# Mutating a minibinder against a DUF4286 domain-containing protein

The target, a DUF4286 domain-containing protein from Bacteroidota: MVVYNVTISLDVSVAEDWLTWMRETHIPDVMATGHFRDSKICRVHGEEEGGVTYAIMYTAISQEDLDTYQEKHSPRLQQEHTEKFQGKFASFRTLLSVLQEFK

The starting binder, 92 residues long: SKKDELYEILILMKDKKSGKLLLIKVQIKDNKIIAITIYPKPKEFKKFSEEPEEIDEKLLKLALEAAEKALKFFGLGNYEPIEVKMRKIKLR

Structure prediction before any mutation:
Amino acid sequence: MVVYNVTISLDVSVAEDWLTWMRETHIPDVMATGHFRDSKICRVHGEEEGGVTYAIMYTAISQEDLDTYQEKHSPRLQQEHTEKFQGKFASFRTLLSVLQEFK
Amino acid sequence: SKKDELYEILILMKDKKSGKLLLIKVQIKDNKIIAITIYPKPKEFKKFSEEPEEIDEKLLKLALEAAEKALKFFGLGNYEPIEVKMRKIKLR
């Protein structure tokens, strides 16, 4: 099971608008591609210099689904995000393999 | 005047100690940074395997400075640029 994680730093001036758009439009659009089982958006706490940091974790159905998502959907969805928030963010993408879940 | 154009600068970065590679994509429009994305695997650098375009030194300087700041912000180690590619992308 693979988690596609996006850690993103937002300029404080856009963070509220960004979170609203993420909740209402962007994350639903990612989920609607059908390649992810679930997703989670979290605020990242820590020392910040004028920015607000979030982590968005998408659990891919399979590695093949993630590869398909990144080939067929991700370029357009990333472009939409950049068009709305250009100059106001930086992001770091990581891939995580789930080794074990504990209850 | 000229239509607004987006430049993508891809910077292949290597950790000085571990040798691990990262790819940093810096998008610039009107001499301003509009997006910075860090990828843990540099496979997209190979997709831009067309002949590198002539790199504008001003844009390169902006991109390298932005890349260094982003690495520091995300707590990533000491990376150095080892290869750079640039392409022009038309928005819209």
């Amino acid at each position: 099971m693979v988690v596609y994680n996006v850690t993103i730093s937002l300029d404080v001036s856009v963070a509220e608008d960004w979170l609203t758009w993420m909740r209402e439009t962007h994350i639903p659009d990612v989920m609607a591609t059908g390649h992810f089982r679930d997703s989670k958006i979290c605020r990242v706490h820590g020392e910040e210099e004028g920015g607000v940091t979030y982590a968005i974790m998408y659990t891919a159905i399979s590695q093949e689904d993630l590869d398909t998502y990144q080939e067929k959907h991700s370029p357009r969805l990333q472009q939409e995000h950049t068009e709305k928030f250009q100059g106001k963010f930086a992001s770091f993408r990581t891939l995580l393999s789930v080794l074990q879940e504990f209850k | 005047s000229k239509k607004d154009e987006l430049y993508e600068i891809l910077i292949l970065m290597k950790d000085k100690k571990s040798g691990k590679l990262l790819l940093i994509k810096v998008q610039i429009k009107d001499n301003k940074i509009i997006a910075i994305t860090i990828y843990p695997k540099p496979k997209e650098f190979k997709k831009f395997s067309e002949e590198p375009e002539e790199i504008d030194e001003k844009l390169l300087k902006l991109a390298l400075e932005a890349a260094e700041k982003a690495l520091k912000f995300f707590g990533l180690g000491n990376y150095e640029p080892i290869e750079v590619k640039m392409r022009k992308i038309k928005l819209r």

The site centres on a target strand running from Phe89 to Leu95, with the target's Thr7 and Ser9 on another strand and Gln78 on a helix. The binder's third strand pairs with the target through backbone hydrogen bonds from Ile34, Ile36 and Ile38. Tyr39 and Pro40 follow in a binder loop, while the binder's second helix brings Phe73 and Phe74 to the site.

All structures and binding effects here are computed, not measured.

## Ile36Phe + Leu76Phe

Relative to the start, Ile36Phe + Leu76Phe makes predicted binding neither stronger nor weaker. The binder adopts a different pose: strand residue 36 moves from the target's Ala90 to Phe92, while loop residue 76 lets go of that same ring. One contact may offset the other. The starting design stays.

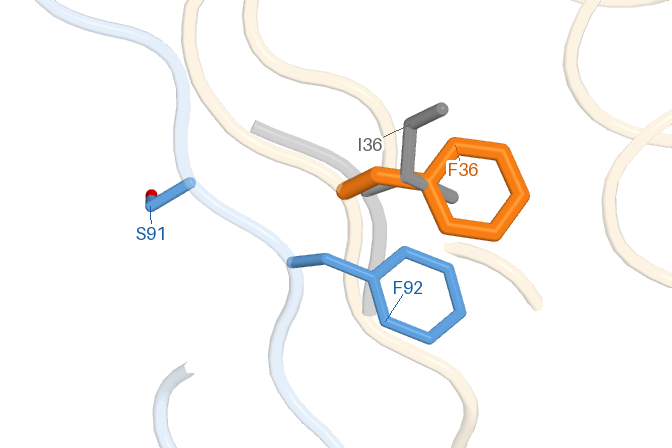
Ile36Phe near target Ser91 and Phe92, with the old binder laid onto the new pose, the old side chain gray, the new one orange and target residues blue. Here and below, any dashes link polar atoms that lie close in one sampled model; the discussion ignores those that don't recur across predictions.

## Thr37Glu + Ile38Asn

In the Thr37Glu + Ile38Asn mutant, the modelled interaction is weakened. These strand positions originally rest against the target's Arg93 and Phe92, respectively, but the mutant cannot be placed reliably. Polar asparagine may be a poor partner for an aromatic ring, although either mutation could be responsible.

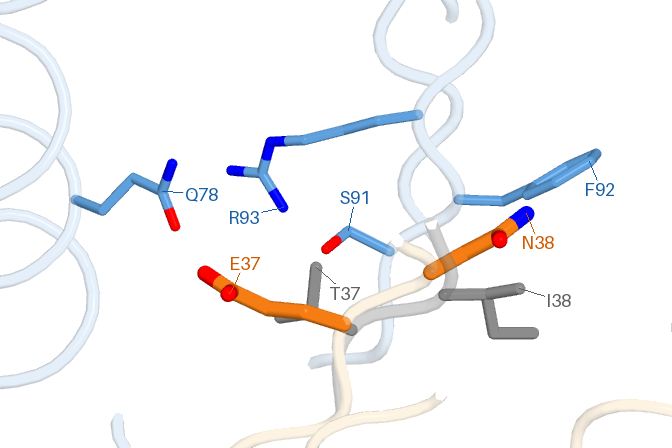
Thr37Glu + Ile38Asn laid onto the earlier pose, with target Gln78, Ser91, Phe92 and Arg93.

## Tyr39Glu

The Tyr39Glu mutant looks like an improvement in the predictions and becomes the best design so far. Tyrosine in this loop hydrogen-bonds to the target's Gln78 and lies against Arg93, which glutamate only grazes. Meanwhile, binder Thr37 gains hydrogen bonds to target Ser91 and Arg93. Removing the bulky ring may let the neighbouring strand settle.

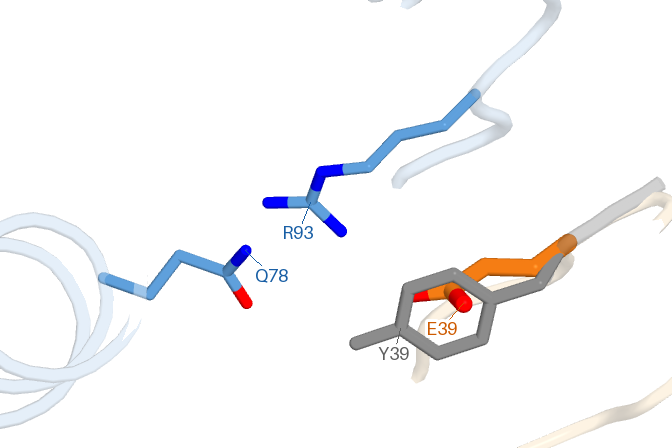
Tyr39Glu beside target Gln78 and Arg93.

## Phe74Tyr

Relative to the best design so far, Phe74Tyr makes predicted binding much weaker. The helix's phenylalanine nestles among target Thr7, Ala90, Ser91 and Phe92; with tyrosine, no dependable binding arrangement emerges. The only addition is a hydroxyl, which probably lacks either room or a partner to repay the cost of leaving water.

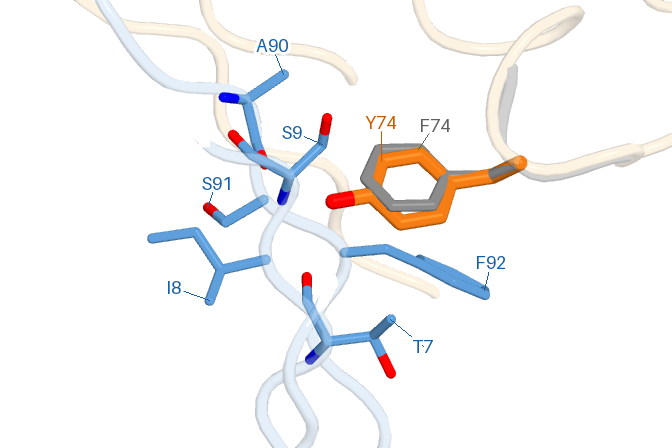
Phe74Tyr laid onto the earlier pose, among target Thr7, Ser9, Ala90, Ser91 and Phe92.

## Thr37Ser

In the Thr37Ser mutant, the computed interaction is strengthened, and the mutation joins Tyr39Glu. Threonine on the strand hydrogen-bonds to target Ser91 and Arg93 and leans on the arginine, whereas serine here simply rests against Ser91. Binder Glu39 now forms a salt bridge with target Arg93. Losing a methyl group may give that long side chain more freedom.

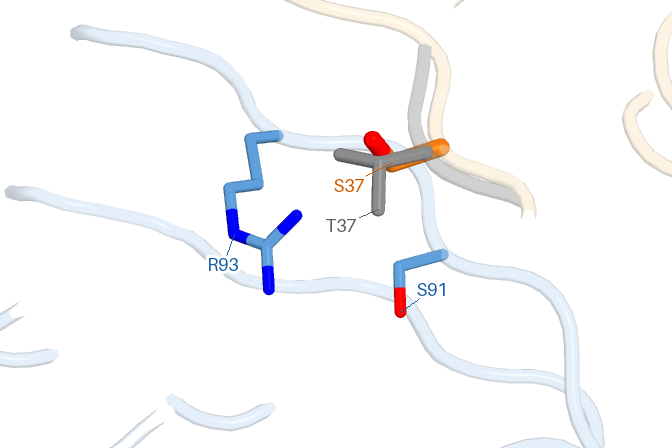
Thr37Ser beside target Ser91 and Arg93.

## Pro40Ile

Pro40Ile looks like a step backward in the predictions. The loop's proline lies along target Arg93, Thr94 and Leu95; isoleucine touches Phe92 and Thr94 instead. A new backbone hydrogen bond from binder Ile36 to target Ser91 does not compensate. Proline restricts the backbone, which may hold this loop against the target strand.

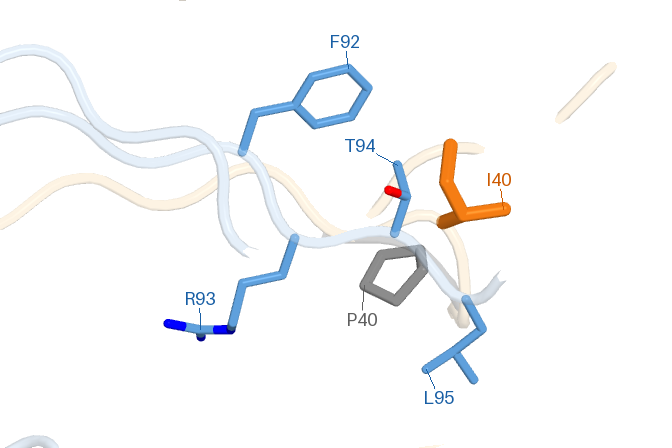
Pro40Ile with target Phe92, Arg93, Thr94 and Leu95.

## Ala35Tyr + Phe73Ile

Compared with the best design so far, Ala35Tyr + Phe73Ile makes predicted binding stronger, and both mutations are carried forward. On the strand, tyrosine keeps alanine's contact with target Phe89 and adds hydrogen bonds to Gln78 and Arg93. On the helix, phenylalanine's packing against target Ser9 gives way to a light touch on Ser9 and Ala90. Binder Glu39 loses its salt bridge. The tyrosine's contacts are a tempting explanation, but two simultaneous mutations leave the credit unassigned.

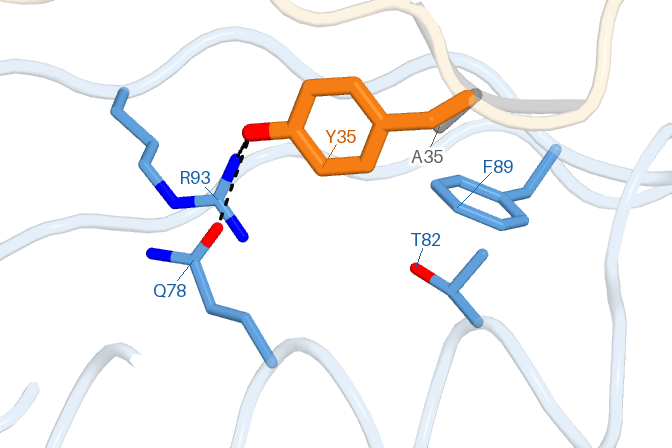
Ala35Tyr with target Gln78, Thr82, Phe89 and Arg93.

## Ile36Val

In the Ile36Val mutant, the modelled interaction is preserved, and Ile36 stays. The shorter side chain loses contact with target Ala90, but the strand's backbone hydrogen bond to target Ser91 survives, and binder Glu39 regains its salt bridge. The backbone may matter more here than the exact side chain.

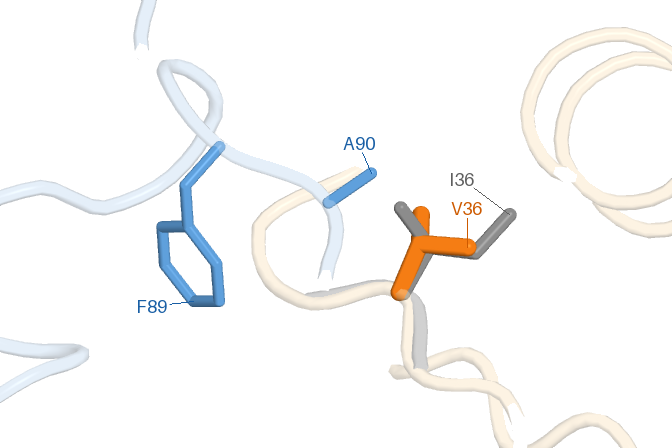
Ile36Val beside target Phe89 and Ala90.

## Glu39Asp + Phe74Ser

Frankly, Glu39Asp + Phe74Ser looks like a large step backward, with no trustworthy predicted pose. Beforehand, the loop's Glu39 only brushes target Arg93, whereas the helix's Phe74 covers target Thr7, Ser9 and Ala90 through Phe92. Serine is too small to fill that space, making it the likelier culprit, though the aspartate may contribute.

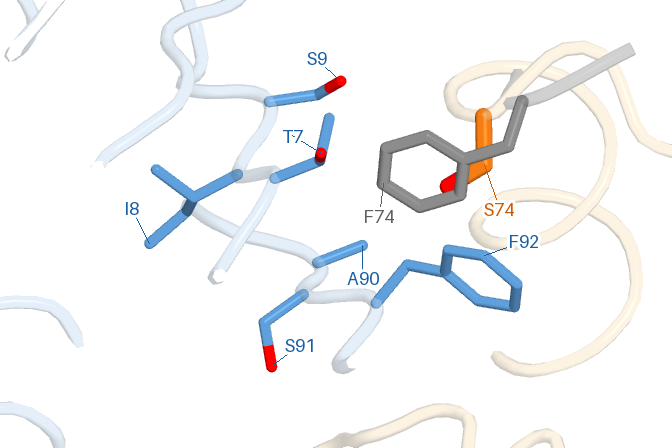
Phe74Ser laid onto the earlier pose, among target Thr7, Ser9, Ala90, Ser91 and Phe92.

## Glu39Gln

Glu39Gln leaves predicted binding level with the best design so far, which keeps its glutamate. Both loop side chains make only glancing contact with target Arg93. Glutamine is similar in size but neutral, so the negative charge appears dispensable in this design.

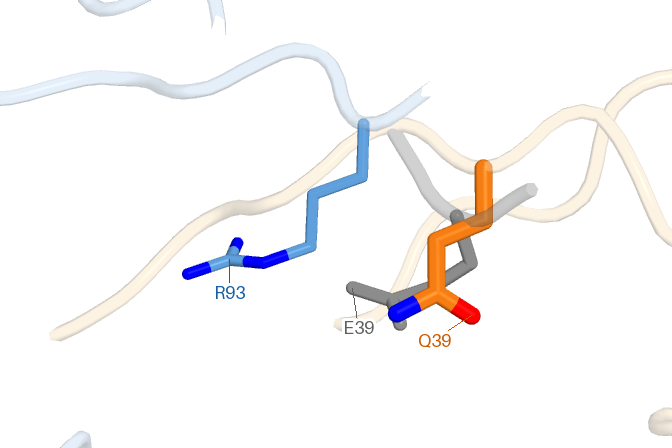
Glu39Gln beside target Arg93.

## Ile38Lys

With Ile38Lys, the computed interaction is weakened. Lysine keeps the strand's backbone bonds to target Ser91 and Arg93, still touches Phe92, and adds a hydrogen bond to the Arg93 backbone. Binder Ser37 and Glu39 also gain polar contacts, so the contacts alone do not explain the loss. Placing a charge where isoleucine met a hydrophobic surface may cost more than those bonds return.

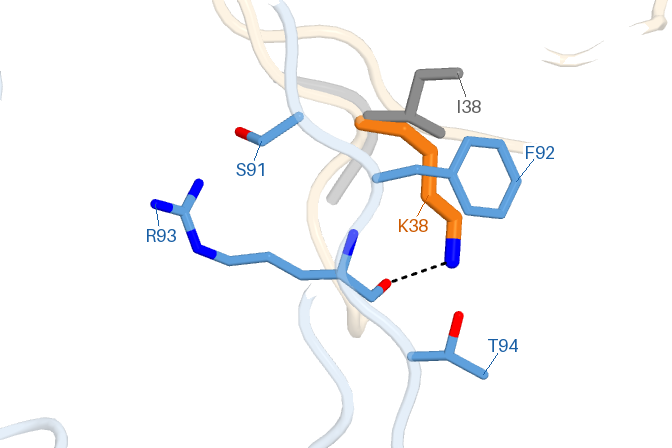
Ile38Lys with target Ser91, Phe92, Arg93 and Thr94.

## Pro40Phe + Ile73Phe

The Pro40Phe + Ile73Phe mutant looks like a major setback in the predictions. Loop residue 40 keeps only target Thr94, and binder Lys41 loses target Leu95. On the helix, the restored Phe73 meets target Ser9 while Phe74 loses it. Binder Glu39's salt bridge returns without rescuing the design. A disturbed loop would fit the Pro40Ile result, but either mutation may contribute.

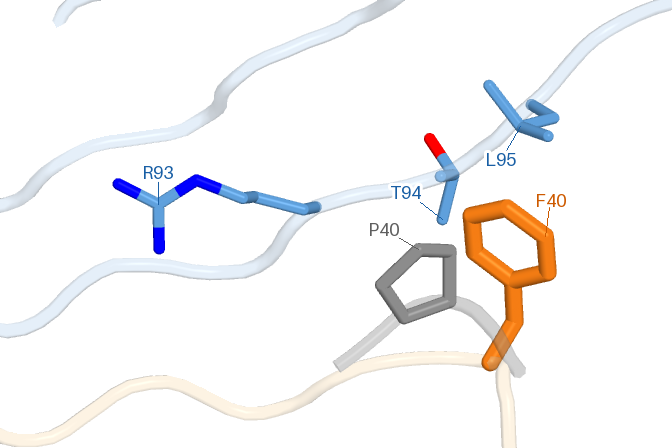
Pro40Phe with target Arg93, Thr94 and Leu95.

## Ile38Tyr

Relative to the best design so far, Ile38Tyr makes predicted binding far weaker. Isoleucine sits against target Phe92 while its backbone pairs with Ser91 and Arg93; the tyrosine mutant finds no convincing placement. A large ring with a polar tip may be hard to accommodate without prying the strands apart.

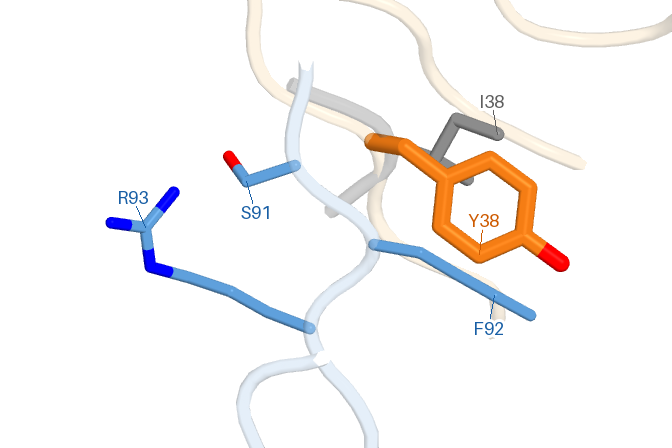
Ile38Tyr laid onto the earlier pose, with target Ser91, Phe92 and Arg93.

## Ile36Leu

In the Ile36Leu mutant, the modelled interaction holds steady, so isoleucine again stays. Like valine, leucine keeps the backbone bond to target Ser91 and loses the packing against Ala90. Binder Ser37 also slips off target Ser91. This strand position seems tolerant of different hydrophobic shapes.

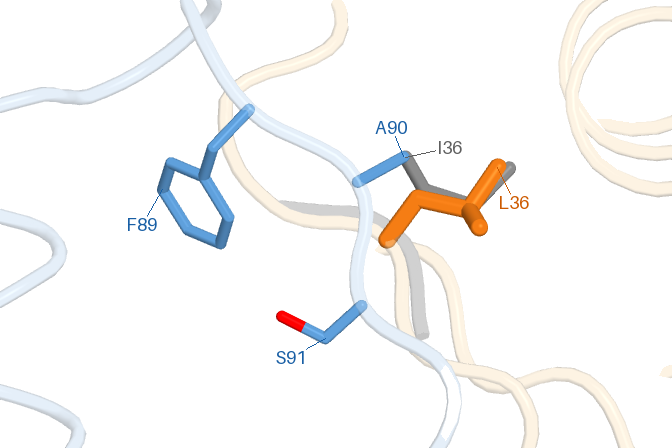
Ile36Leu with target Phe89, Ala90 and Ser91.

## Tyr35Met

Honestly, Tyr35Met looks like a wash in the predictions, and tyrosine is retained. Methionine still reaches from the strand to target Phe89 but gives up the hydrogen bonds to Gln78 and Arg93, and binder Ser37 loses its packing against target Ser91. Those hydrogen bonds therefore seem optional, and are a doubtful explanation for the gain from Ala35Tyr + Phe73Ile.

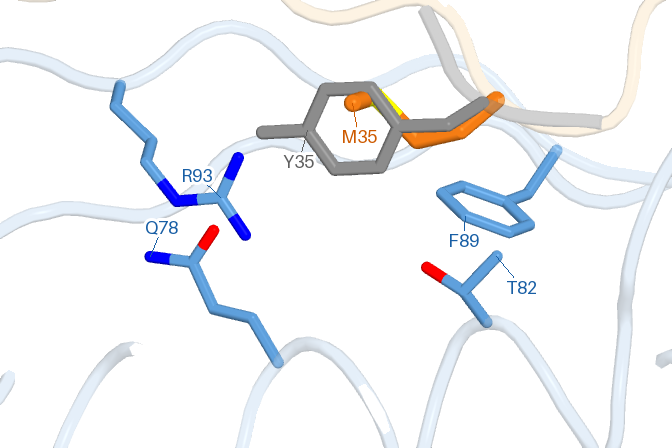
Tyr35Met with target Gln78, Thr82, Phe89 and Arg93.

## Ile33Lys + Glu39Thr

Against the best design so far, Ile33Lys + Glu39Thr makes predicted binding weaker. Strand residue 33 skims target Gly87 before and after, adding a faint touch on Phe89, and loop residue 39 still grazes target Arg93. The losses occur nearby: binder Ser37 comes off target Ser91, and binder Pro40 off target Arg93 and Leu95. The effect may be indirect and cannot be pinned on either mutation.

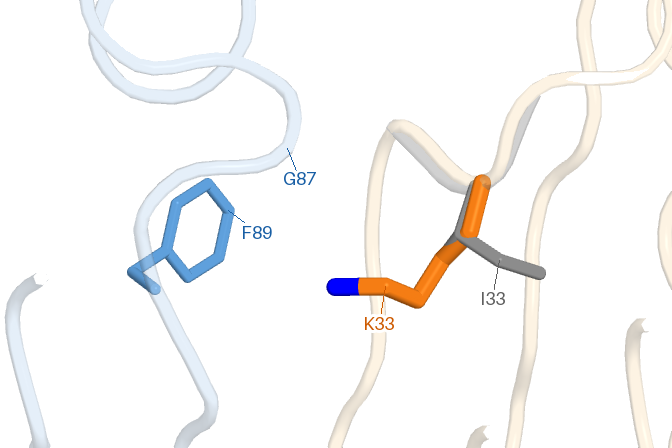
Ile33Lys beside target Gly87 and Phe89.

## Glu39Tyr

In the Glu39Tyr mutant, the computed interaction is weakened. The restored tyrosine lies against target Arg93 more fully than glutamate does, but binder Pro40 loses target Arg93 and Leu95. Together with Tyr39Glu, this suggests that a ring here makes its contact at its neighbours' expense.

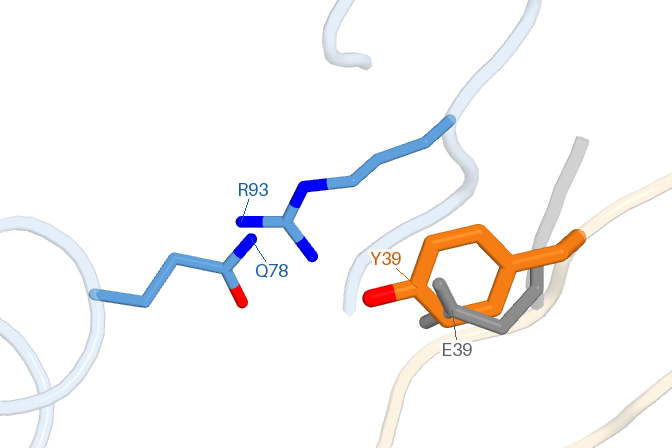
Glu39Tyr beside target Gln78 and Arg93.

## Ala35Tyr + Thr37Ser + Tyr39Glu + Phe73Ile

The best design overall carries these four mutations and is predicted to bind far better than the start. Its interface is modelled with confidence, and in this complex binder Ser37 also hydrogen-bonds to target Ser91 and Arg93.

Its sequence: SKKDELYEILILMKDKKSGKLLLIKVQIKDNKIIYISIEPKPKEFKKFSEEPEEIDEKLLKLALEAAEKALKIFGLGNYEPIEVKMRKIKLR

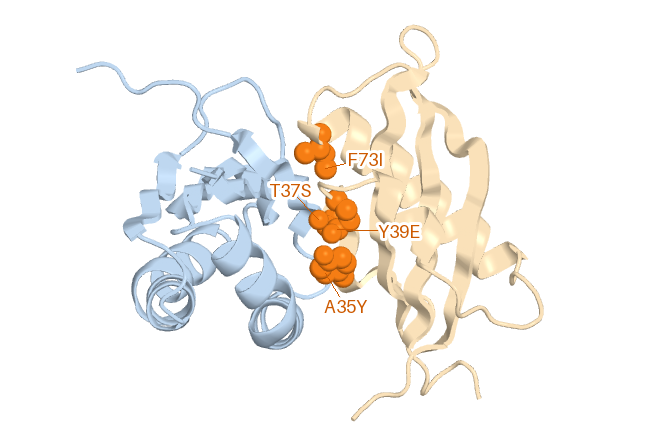
The whole final complex, with the target pale blue, the binder pale orange and side chains that differ from the start as orange spheres.

## What this target wants from a binder

The predictions favor a binder strand whose backbone, at positions 34, 36 and 38, pairs with target Gly87, Ser91 and Arg93. Around that pairing they favor isoleucine at 38 against target Phe92, phenylalanine at 74 across the patch around target Thr7 and Ala90, and proline at 40 along target Arg93 to Leu95. Every mutant that alters one of these three fares worse, so avoid polar, charged or bulky replacements at 38, a hydroxyl at 74, and loss of the proline.

Elsewhere on the binder, the predictions prefer serine to threonine at 37, and glutamate or glutamine to tyrosine at 39. Tyrosine and methionine serve about equally at 35 against target Phe89, and position 36 accepts several hydrophobic side chains. Isoleucine at 73 belongs to the best design, though its separate effect is unknown.

Finally, avoid chasing polar contacts for their own sake. The salt bridge to target Arg93 appears in better, unchanged and worse mutants alike, and the predictions seem to favor well-fitted hydrophobic packing around the paired strands more consistently.